The target is a bacterial SDR family NAD(P)-dependent oxidoreductase.

Target sequence: MNYAINLNLTSTIYMARAIIPKMKQQKHGHIIVLGSEAALRGAKKGSIYAASKFALRGFLQALREEVSSSGIRITLINPGMVRTTFFSNLNFQPGPNDGHAIEAEDIATTIYQTMTTRSGTVIDEINISPQQNVIDFKKT

Starting binder sequence: MARNIRIVVLKDFDEDEAQEIKDALSKIFKKKFPDDDDIDIELYSFDDDDFDLDDDEDVVIVLIFLLA

This is the structural model for those sequences.
């Protein structure tokens, strides 16, 4: 699980540092990052996981201020429970109904929408959630 | 959209989820811009060697993290 913390924060910082000089040169760019509802509320899913997502949110908020004059947009998308195979090895998963989880298509549609917003307007942060927060706990 | 767009999806936490998002994005862009060959959507690993941009690319970067 230490890998999750390192990958969440370190990869975002490295990629941002690698790409921002070029975006500044072009006076144009858009960085869109997937966070988590845990970044907003310190969810109980795991304190280490929540801490890494919270740190990501803080980093992006600061970065947004640093690069706005360079025409660079920063967007943080915080999805709730997503229906993926990620839960195969966990003792919980989303409920079985369509309204209990976000689908990958919903995330992609949100990304597309933030990309196509008029360039003078920035969607800084957006939360997307299932219609109902239903979690099924597995017996074994 | 006639720009050179590079969309990068990190796969290191959950390659299956990253692939699903990449596939969904590809479908949206193909539907909206069916004749546009200037959009490149790729999976990327944190440990991959050189990440670089062409001088004429408009860049959108999507980073994938483990979702709860």
């Amino acid at each position: 699980m230490n890998y999750a913390i390192n990958l969440n924060l370190t990869s975002t910082i490295y990629m941002a540092r690698a790409i921002i000089p070029k975006m500044k040169q072009q006076k144009h760019g858009h960085i869109i990052v997937l966070g988590s509802e845990a970044a907003l509320r310190g969810a109980k899913k795991g304190s280490i996981y929540a801490a890494s997502k919270f740190a990501l949110r803080g980093f992006l908020q600061a970065l947004r201020e640093e690069v706005s004059s360079s025409g660079i947009r920063i967007t943080l998308i915080n999805p709730g429970m997503v229906r993926t195979t990620f839960f195969s090895n966990l003792n919980f998963q989303p409920g079985p109904n369509d309204g209990h989880a976000i689908e990958a298509e919903d995330i992609a549609t949100t990304i597309y929408q933030t990309m196509t917003t008029r360039s003078g307007t920035v969607i800084d942060e957006i939360n997307i959630s299932p219609q109902q927060n239903v979690i099924d706990f597995k017996k074994t | 959209m006639a720009r050179n767009i590079r969309i990068v999806v990190l796969k290191d936490f959950d390659e299956d989820e990253a692939q699903e998002i990449k596939d969904a994005l590809s479908k949206i862009f193909k539907k909206k811009f069916p004749d546009d060959d200037d959009i490149d959507i790729e999976l990327y690993s944190f440990d991959d060697d050189d990440f670089d941009l062409d001088d004429d690319e408009d860049v959108v970067i999507v980073l994938i993290f483990l979702l709860a």

All structures and binding outcomes here are computed rather than measured.

Step 1. Is the binder's A68->V variant predicted to bind worse than the parent sequence, meaning the best design so far?

Result: No, it is about equivalent, and the parent stays. At the binder's tip, alanine only grazes target K45, Y49 and F86. The larger valine rests against F86, but that hydrophobic contact brings no clear benefit.

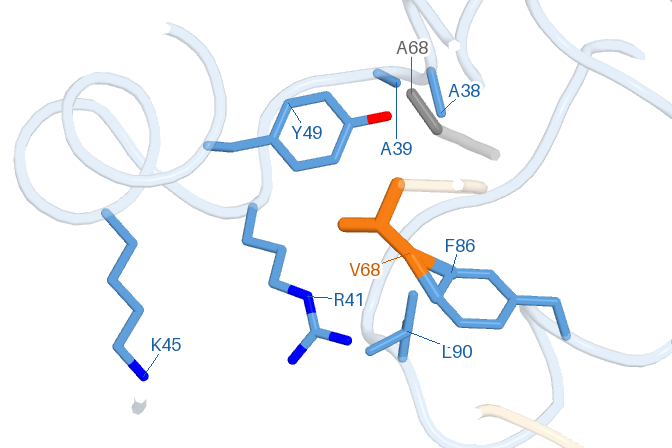
A68->V near target K45, Y49 and F86, with the old side chain gray, the new one orange and target residues blue. These views use one predicted model apiece and draw its polar contacts as dashes; the text goes by what most predictions agree on, which may be fewer bonds.

Step 2. Does D49->P make the modelled association less stable?

Result: No, it becomes far more stable, and this variant becomes the parent. Neither residue at this loop position holds a steady target contact, so direct contacts cannot explain the gain. Proline may stiffen the loop. Elsewhere, binder L10 now meets target S11, and binder A24 meets target E105.

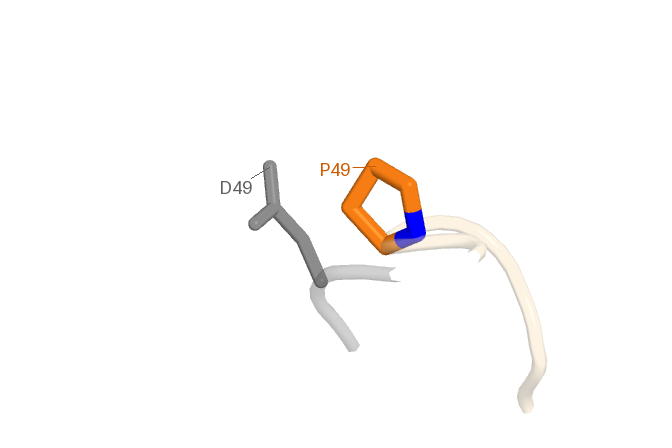
D49->P, with no target residue near enough to show.

Step 3. Does I61->A + A68->N make a better predicted binder?

Result: Yes, and both replacements carry forward. In the binder's third strand, I61 contacts target I19 and pairs backbones with target H30 and I32. The binder now shifts, placing the smaller A61 against target H30 and M115. N68 meets target G35 and forms a backbone hydrogen bond with S36. The strand may be better seated, though neither replacement can be credited alone.

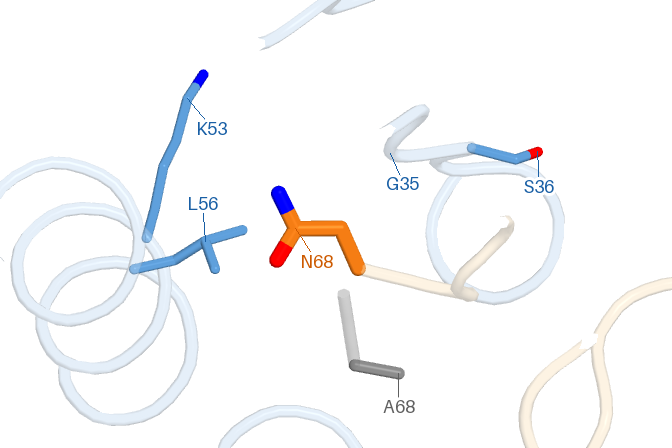
A68->N near target G35 and S36, with the old binder overlaid on the new pose.

Step 4. Is D58->L + N68->S expected to keep, gain or lose binding?

Result: It is likely to lose a great deal, so the parent stays. Loop residue D58 hydrogen-bonds to target H28, which leucine's side chain cannot do. The binder moves, L58 turns to target M23 and Q26, and S68 loses the hold on target G35 and S36. Losing polar anchors at both ends of the strand may explain the drop.

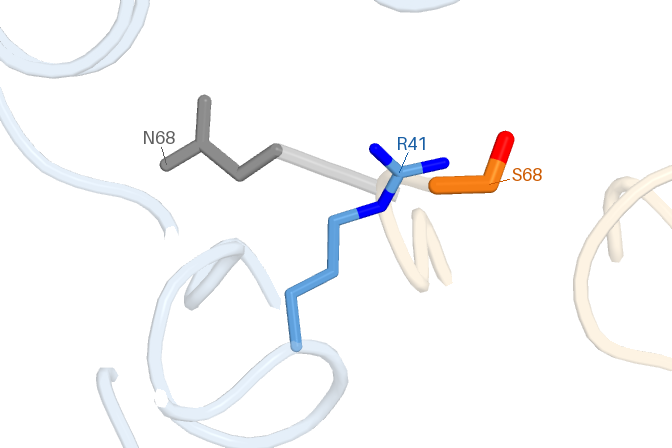
N68->S near target R41, with the old binder overlaid on the new pose.

Step 5. Should E20->T + K32->Q + F33->Y + L67->A bind worse than the parent in the prediction?

Result: No, about the same, and the parent stays. In the helix, T20 settles against target A104 and Q32 keeps lysine's contact with target Y112, which loop residue 33 still only brushes. A67 gives up target A39 but retains the backbone hydrogen bond to N8, which needs no large side chain.

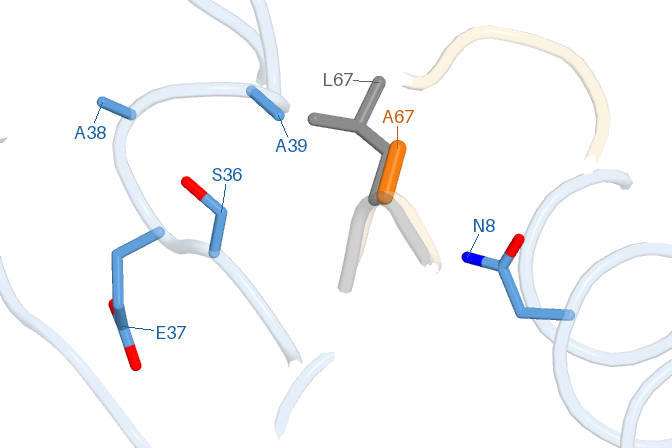
L67->A near target N8 and A39.

Step 6. Would F13->A + E17->L + L63->I + L67->G give a stronger or weaker predicted binder?

Result: Stronger, and this becomes the parent. A13 gives up target S36, while neighboring D14 gains a hydrogen bond to target T84. Helix residue 17 moves from target V82 and T84 to V82 and A104, a nonpolar pair that plausibly suits leucine better than glutamate. I63 keeps leucine's contacts with target I32 and I111, and flexible G67 hydrogen-bonds to target S36 as well as N8. The individual contributions are unresolved.

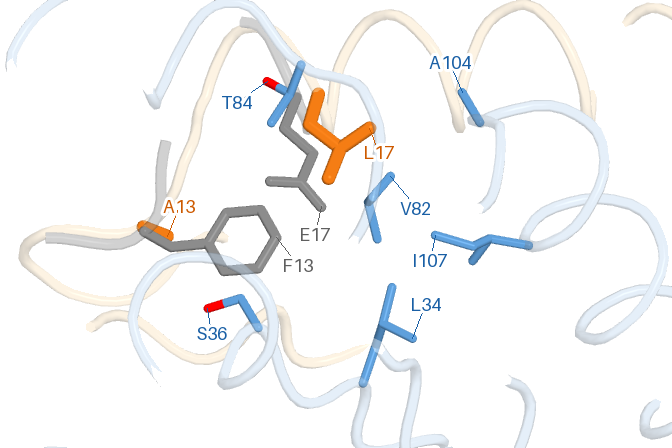
E17->L and F13->A near target S36, V82, T84 and A104.

Step 7. Is I28->N + D58->E + V62->K + F65->W predicted to bind worse than the parent?

Result: Yes, it is worse, and is set aside. Helix residue N28 keeps target Y112 but loses A108 and T109, and E58 loses target H28. In the strand, K62 abandons target I19, M23 and the backbone pairing with H30 and I32, while W65 leaves target L34. Charge and extra bulk probably fit this hydrophobic stretch poorly.

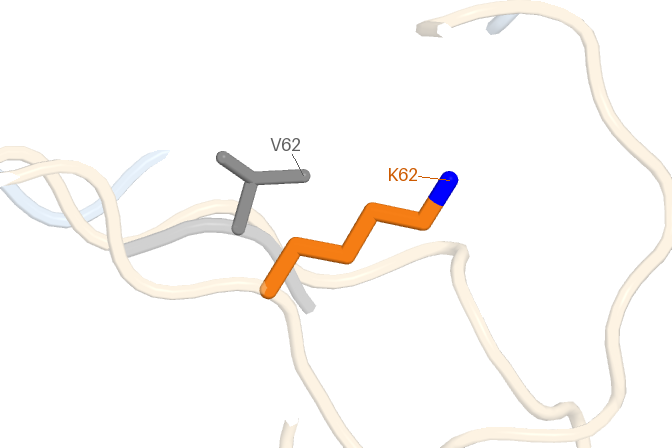
V62->K, with the old binder overlaid on the new pose and no target residue near enough to show.

Step 8. Does A24->S + L53->F make the computed association less stable?

Result: No, stability is about the same, and the parent stays. Helix residue 24 loosens its contact with target E105. Loop residue 53 exchanges target K22 for M15 while keeping I19, apparently an even hydrophobic trade.

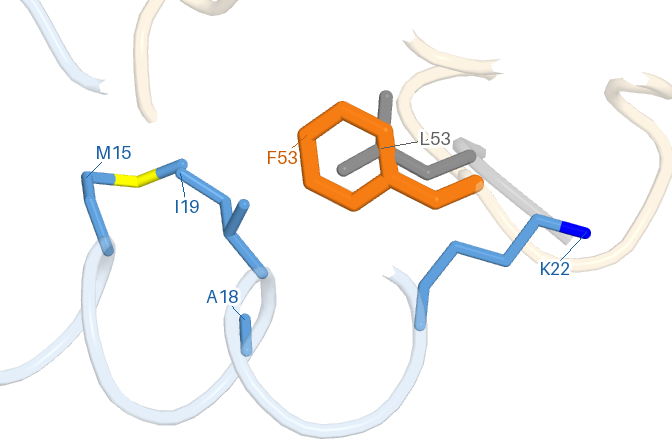
L53->F near target M15, I19 and K22.

Step 9. Does V9->A + L53->Y make a better predicted binder?

Result: No, it is much the same, and the parent stays. First-strand residue 9 has no steady target contact in either form. Y53 lies against target I19 and K22 as leucine does, so this site seems to accept a ring without rewarding it.

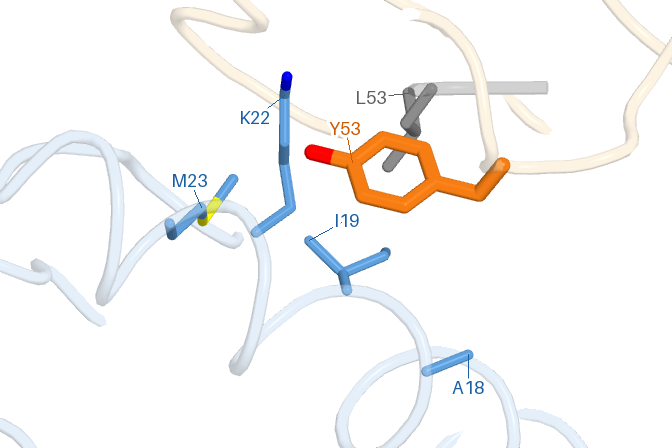
L53->Y near target I19 and K22.

Step 10. Is D14->H + V62->I expected to keep, gain or lose binding?

Result: It is likely to lose binding, so the parent stays. Loop residue D14 hydrogen-bonds to target T84 and touches F86; histidine does neither. I62 preserves the backbone pairing and target I19 contact but loses M23. Either loss could contribute.

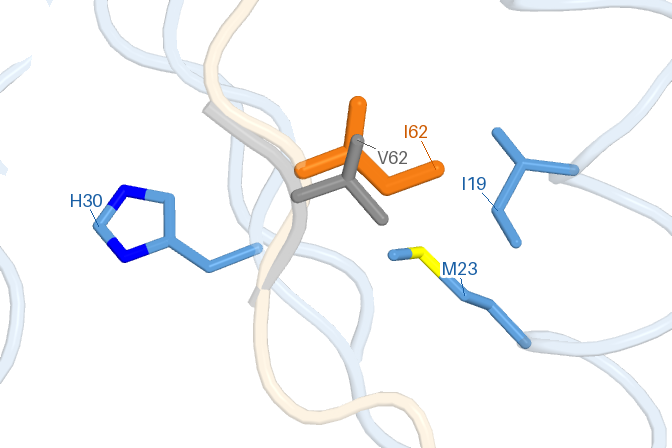
V62->I near target I19, M23 and H30.

Step 11. Should V62->L + I64->R bind worse than the parent in the prediction?

Result: Yes, worse, and it is dropped. V62 and I64 pair the binder's strand with target H30, I32 and L34, and I64 also contacts target V33. In the shifted pose, both new residues lose this pairing and merely skim the target. The original beta-branched side chains probably support the strand better, and arginine is an unlikely partner for V33.

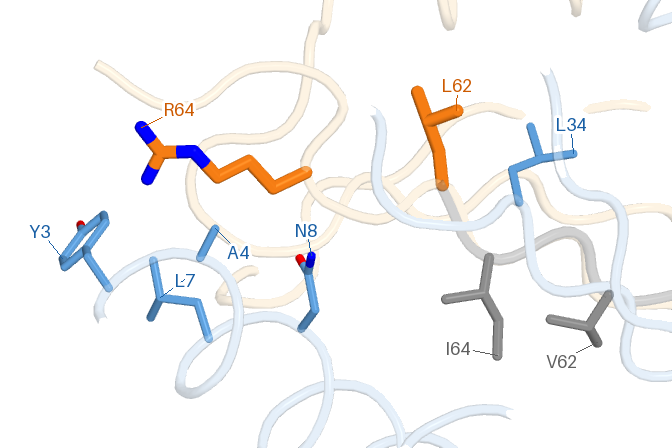
I64->R and V62->L near target N8 and L34, with the old binder overlaid on the new pose.

Step 12. Would F29->A + I63->S give a stronger or weaker predicted binder?

Result: Much weaker, so the parent stays. Helix residue F29 covers target Y112 and M115, and alanine reaches neither. The binder shifts, and S63 pairs backbones with target I32 and L34 but lacks isoleucine's packing against I32 and I111. Backbone hydrogen bonds apparently cannot make up for the lost hydrophobic bulk.

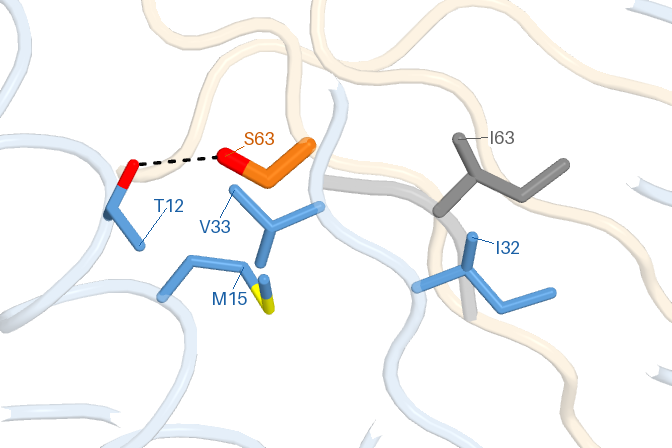
I63->S near target I32 and V33, with the old binder overlaid on the new pose.

Step 13. Is E20->I + I63->P predicted to bind worse than the parent?

Result: Yes, far worse, and it is set aside. I20 makes firmer contact with target A104, but the binder moves and P63 trades target I32 and I111 for L34. Proline lacks an amide hydrogen and restricts the backbone, so it may disrupt the strand.

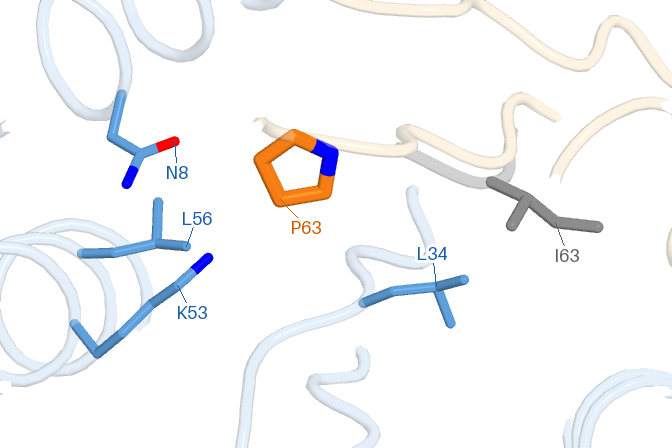
I63->P near target L34, with the old binder overlaid on the new pose.

Step 14. Does F29->Y + A61->Q + F65->H + L66->A make the modelled association less stable?

Result: Yes, it becomes less stable, and the parent stays. Y29 retains target Y112 and M115, but the strand slips. Q61 takes up the pairing with target H30 and I32, H65 leaves target L34 for N8, T12 and L56, and A66 loses its hold on target V33 through S36. The polar newcomers may favor a poorer strand alignment.

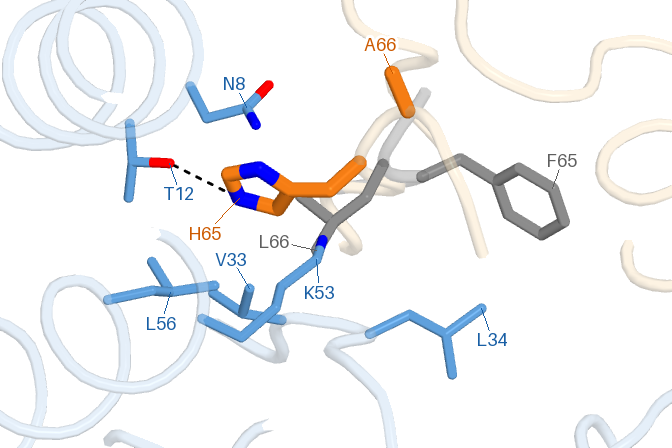
L66->A and F65->H near target N8, T12 and L34, with the old binder overlaid on the new pose.

Step 15. Does L10->T + E57->D + F65->L + L66->A make a better predicted binder?

Result: No, it is comparable, and the parent stays. T10 still touches target S11, and D57 remains peripheral. L65 preserves the hydrophobic contact with target L34. A66 sheds its other contacts but keeps the backbone pairing with L34, suggesting that L66->A alone does not explain the previous step's loss.

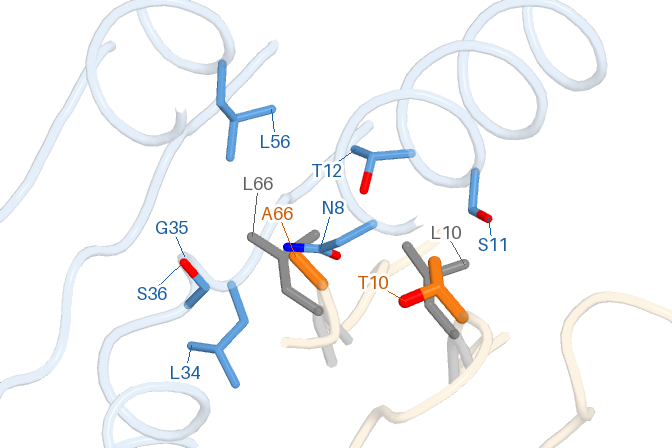
L66->A and L10->T near target S11 and L34.

Step 16. Is D14->S + I21->F expected to keep, gain or lose binding?

Result: It is likely to lose binding, so the parent stays. S14 touches target F86 but, like histidine earlier, misses the T84 hydrogen bond. Helix residue 21 keeps target I107 and exchanges A104 and A108 for L34, perhaps because a ring fits that surface less well.

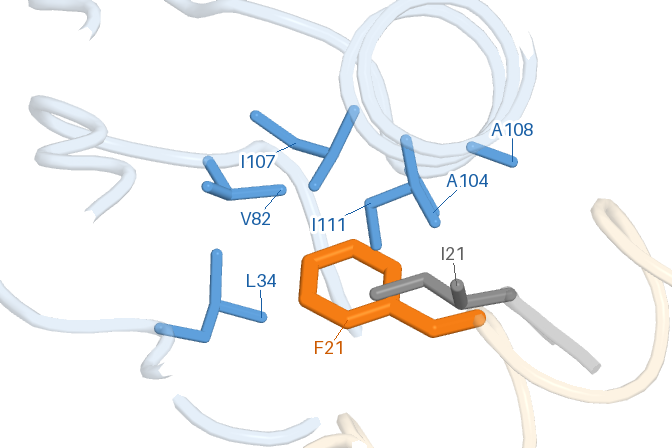
I21->F near target L34, A104, I107 and A108.

Step 17. Should L17->Y + F29->L + K32->F + N68->Q bind worse than the parent in the prediction?

Result: Yes, worse, and it is dropped. Y17 swaps target A104 for T84, possibly displacing binder D14, whose hydrogen bond there disappears. L29 keeps target Y112 but loses M115. F32 still contacts Y112, and Q68 trades target L40 for A39 while keeping F86. No single cause is isolated.

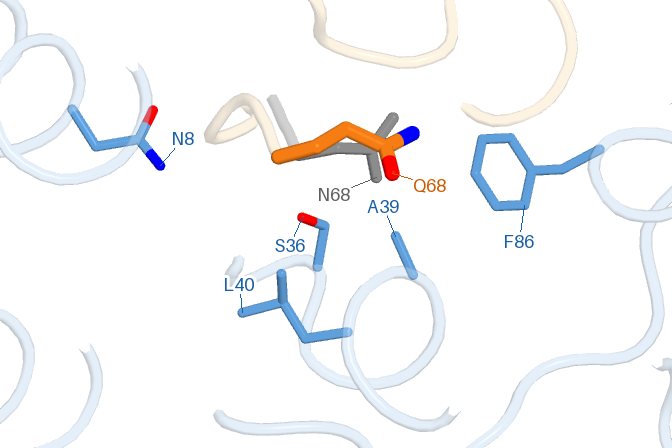
N68->Q near target A39, L40 and F86.

Step 18. Would D47->E give a stronger or weaker predicted binder?

Result: Neither; it is comparable, and the parent stays. This loop position makes no steady target contact with either acid, so the added length seems to matter little.

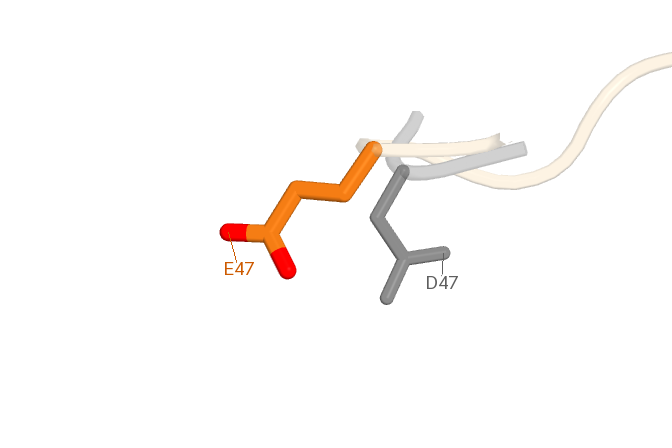
D47->E, with no target residue near enough to show.

The best design comes from step 6, combines F13->A + E17->L + D49->P + I61->A + L63->I + L67->G + A68->N, and is predicted to bind far better than the start.

Final binder sequence: MARNIRIVVLKDADEDLAQEIKDALSKIFKKKFPDDDDIDIELYSFDDPDFDLDDDEDVVAVIIFLGN

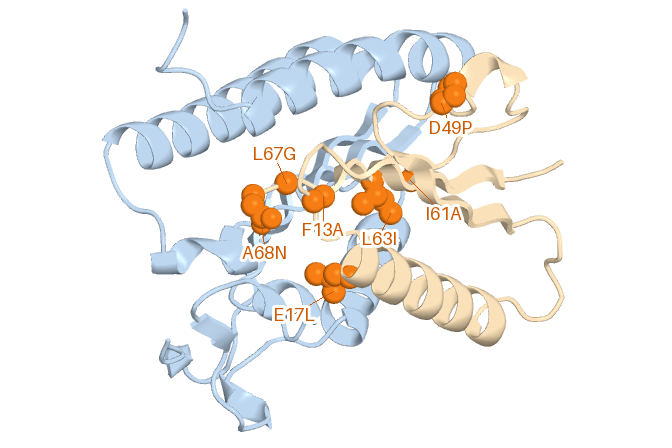
The final complex, with the target pale blue, the binder pale orange and side chains that differ from the start as orange spheres.

The predictions favor a binder strand paired with target H30, I32 and L34, with small A61, beta-branched V62, I63 and I64, and a hydrophobic residue at 65. Alongside it, the binder's helix covers the target surface from A104 to M115 with aliphatic L17, I21, L25 and I28 and aromatic F29. They also favor keeping binder D14 and D58 for hydrogen bonds to target T84 and H28, and P49, whose large benefit appears indirect. Binder positions 47, 53 and 66 tolerate some change.

Most of these preferences are inferred from combined replacements. On that evidence, the predictions favor avoiding charged or polar side chains and proline within the pairing strand, larger residues at 62, and smaller ones at 29.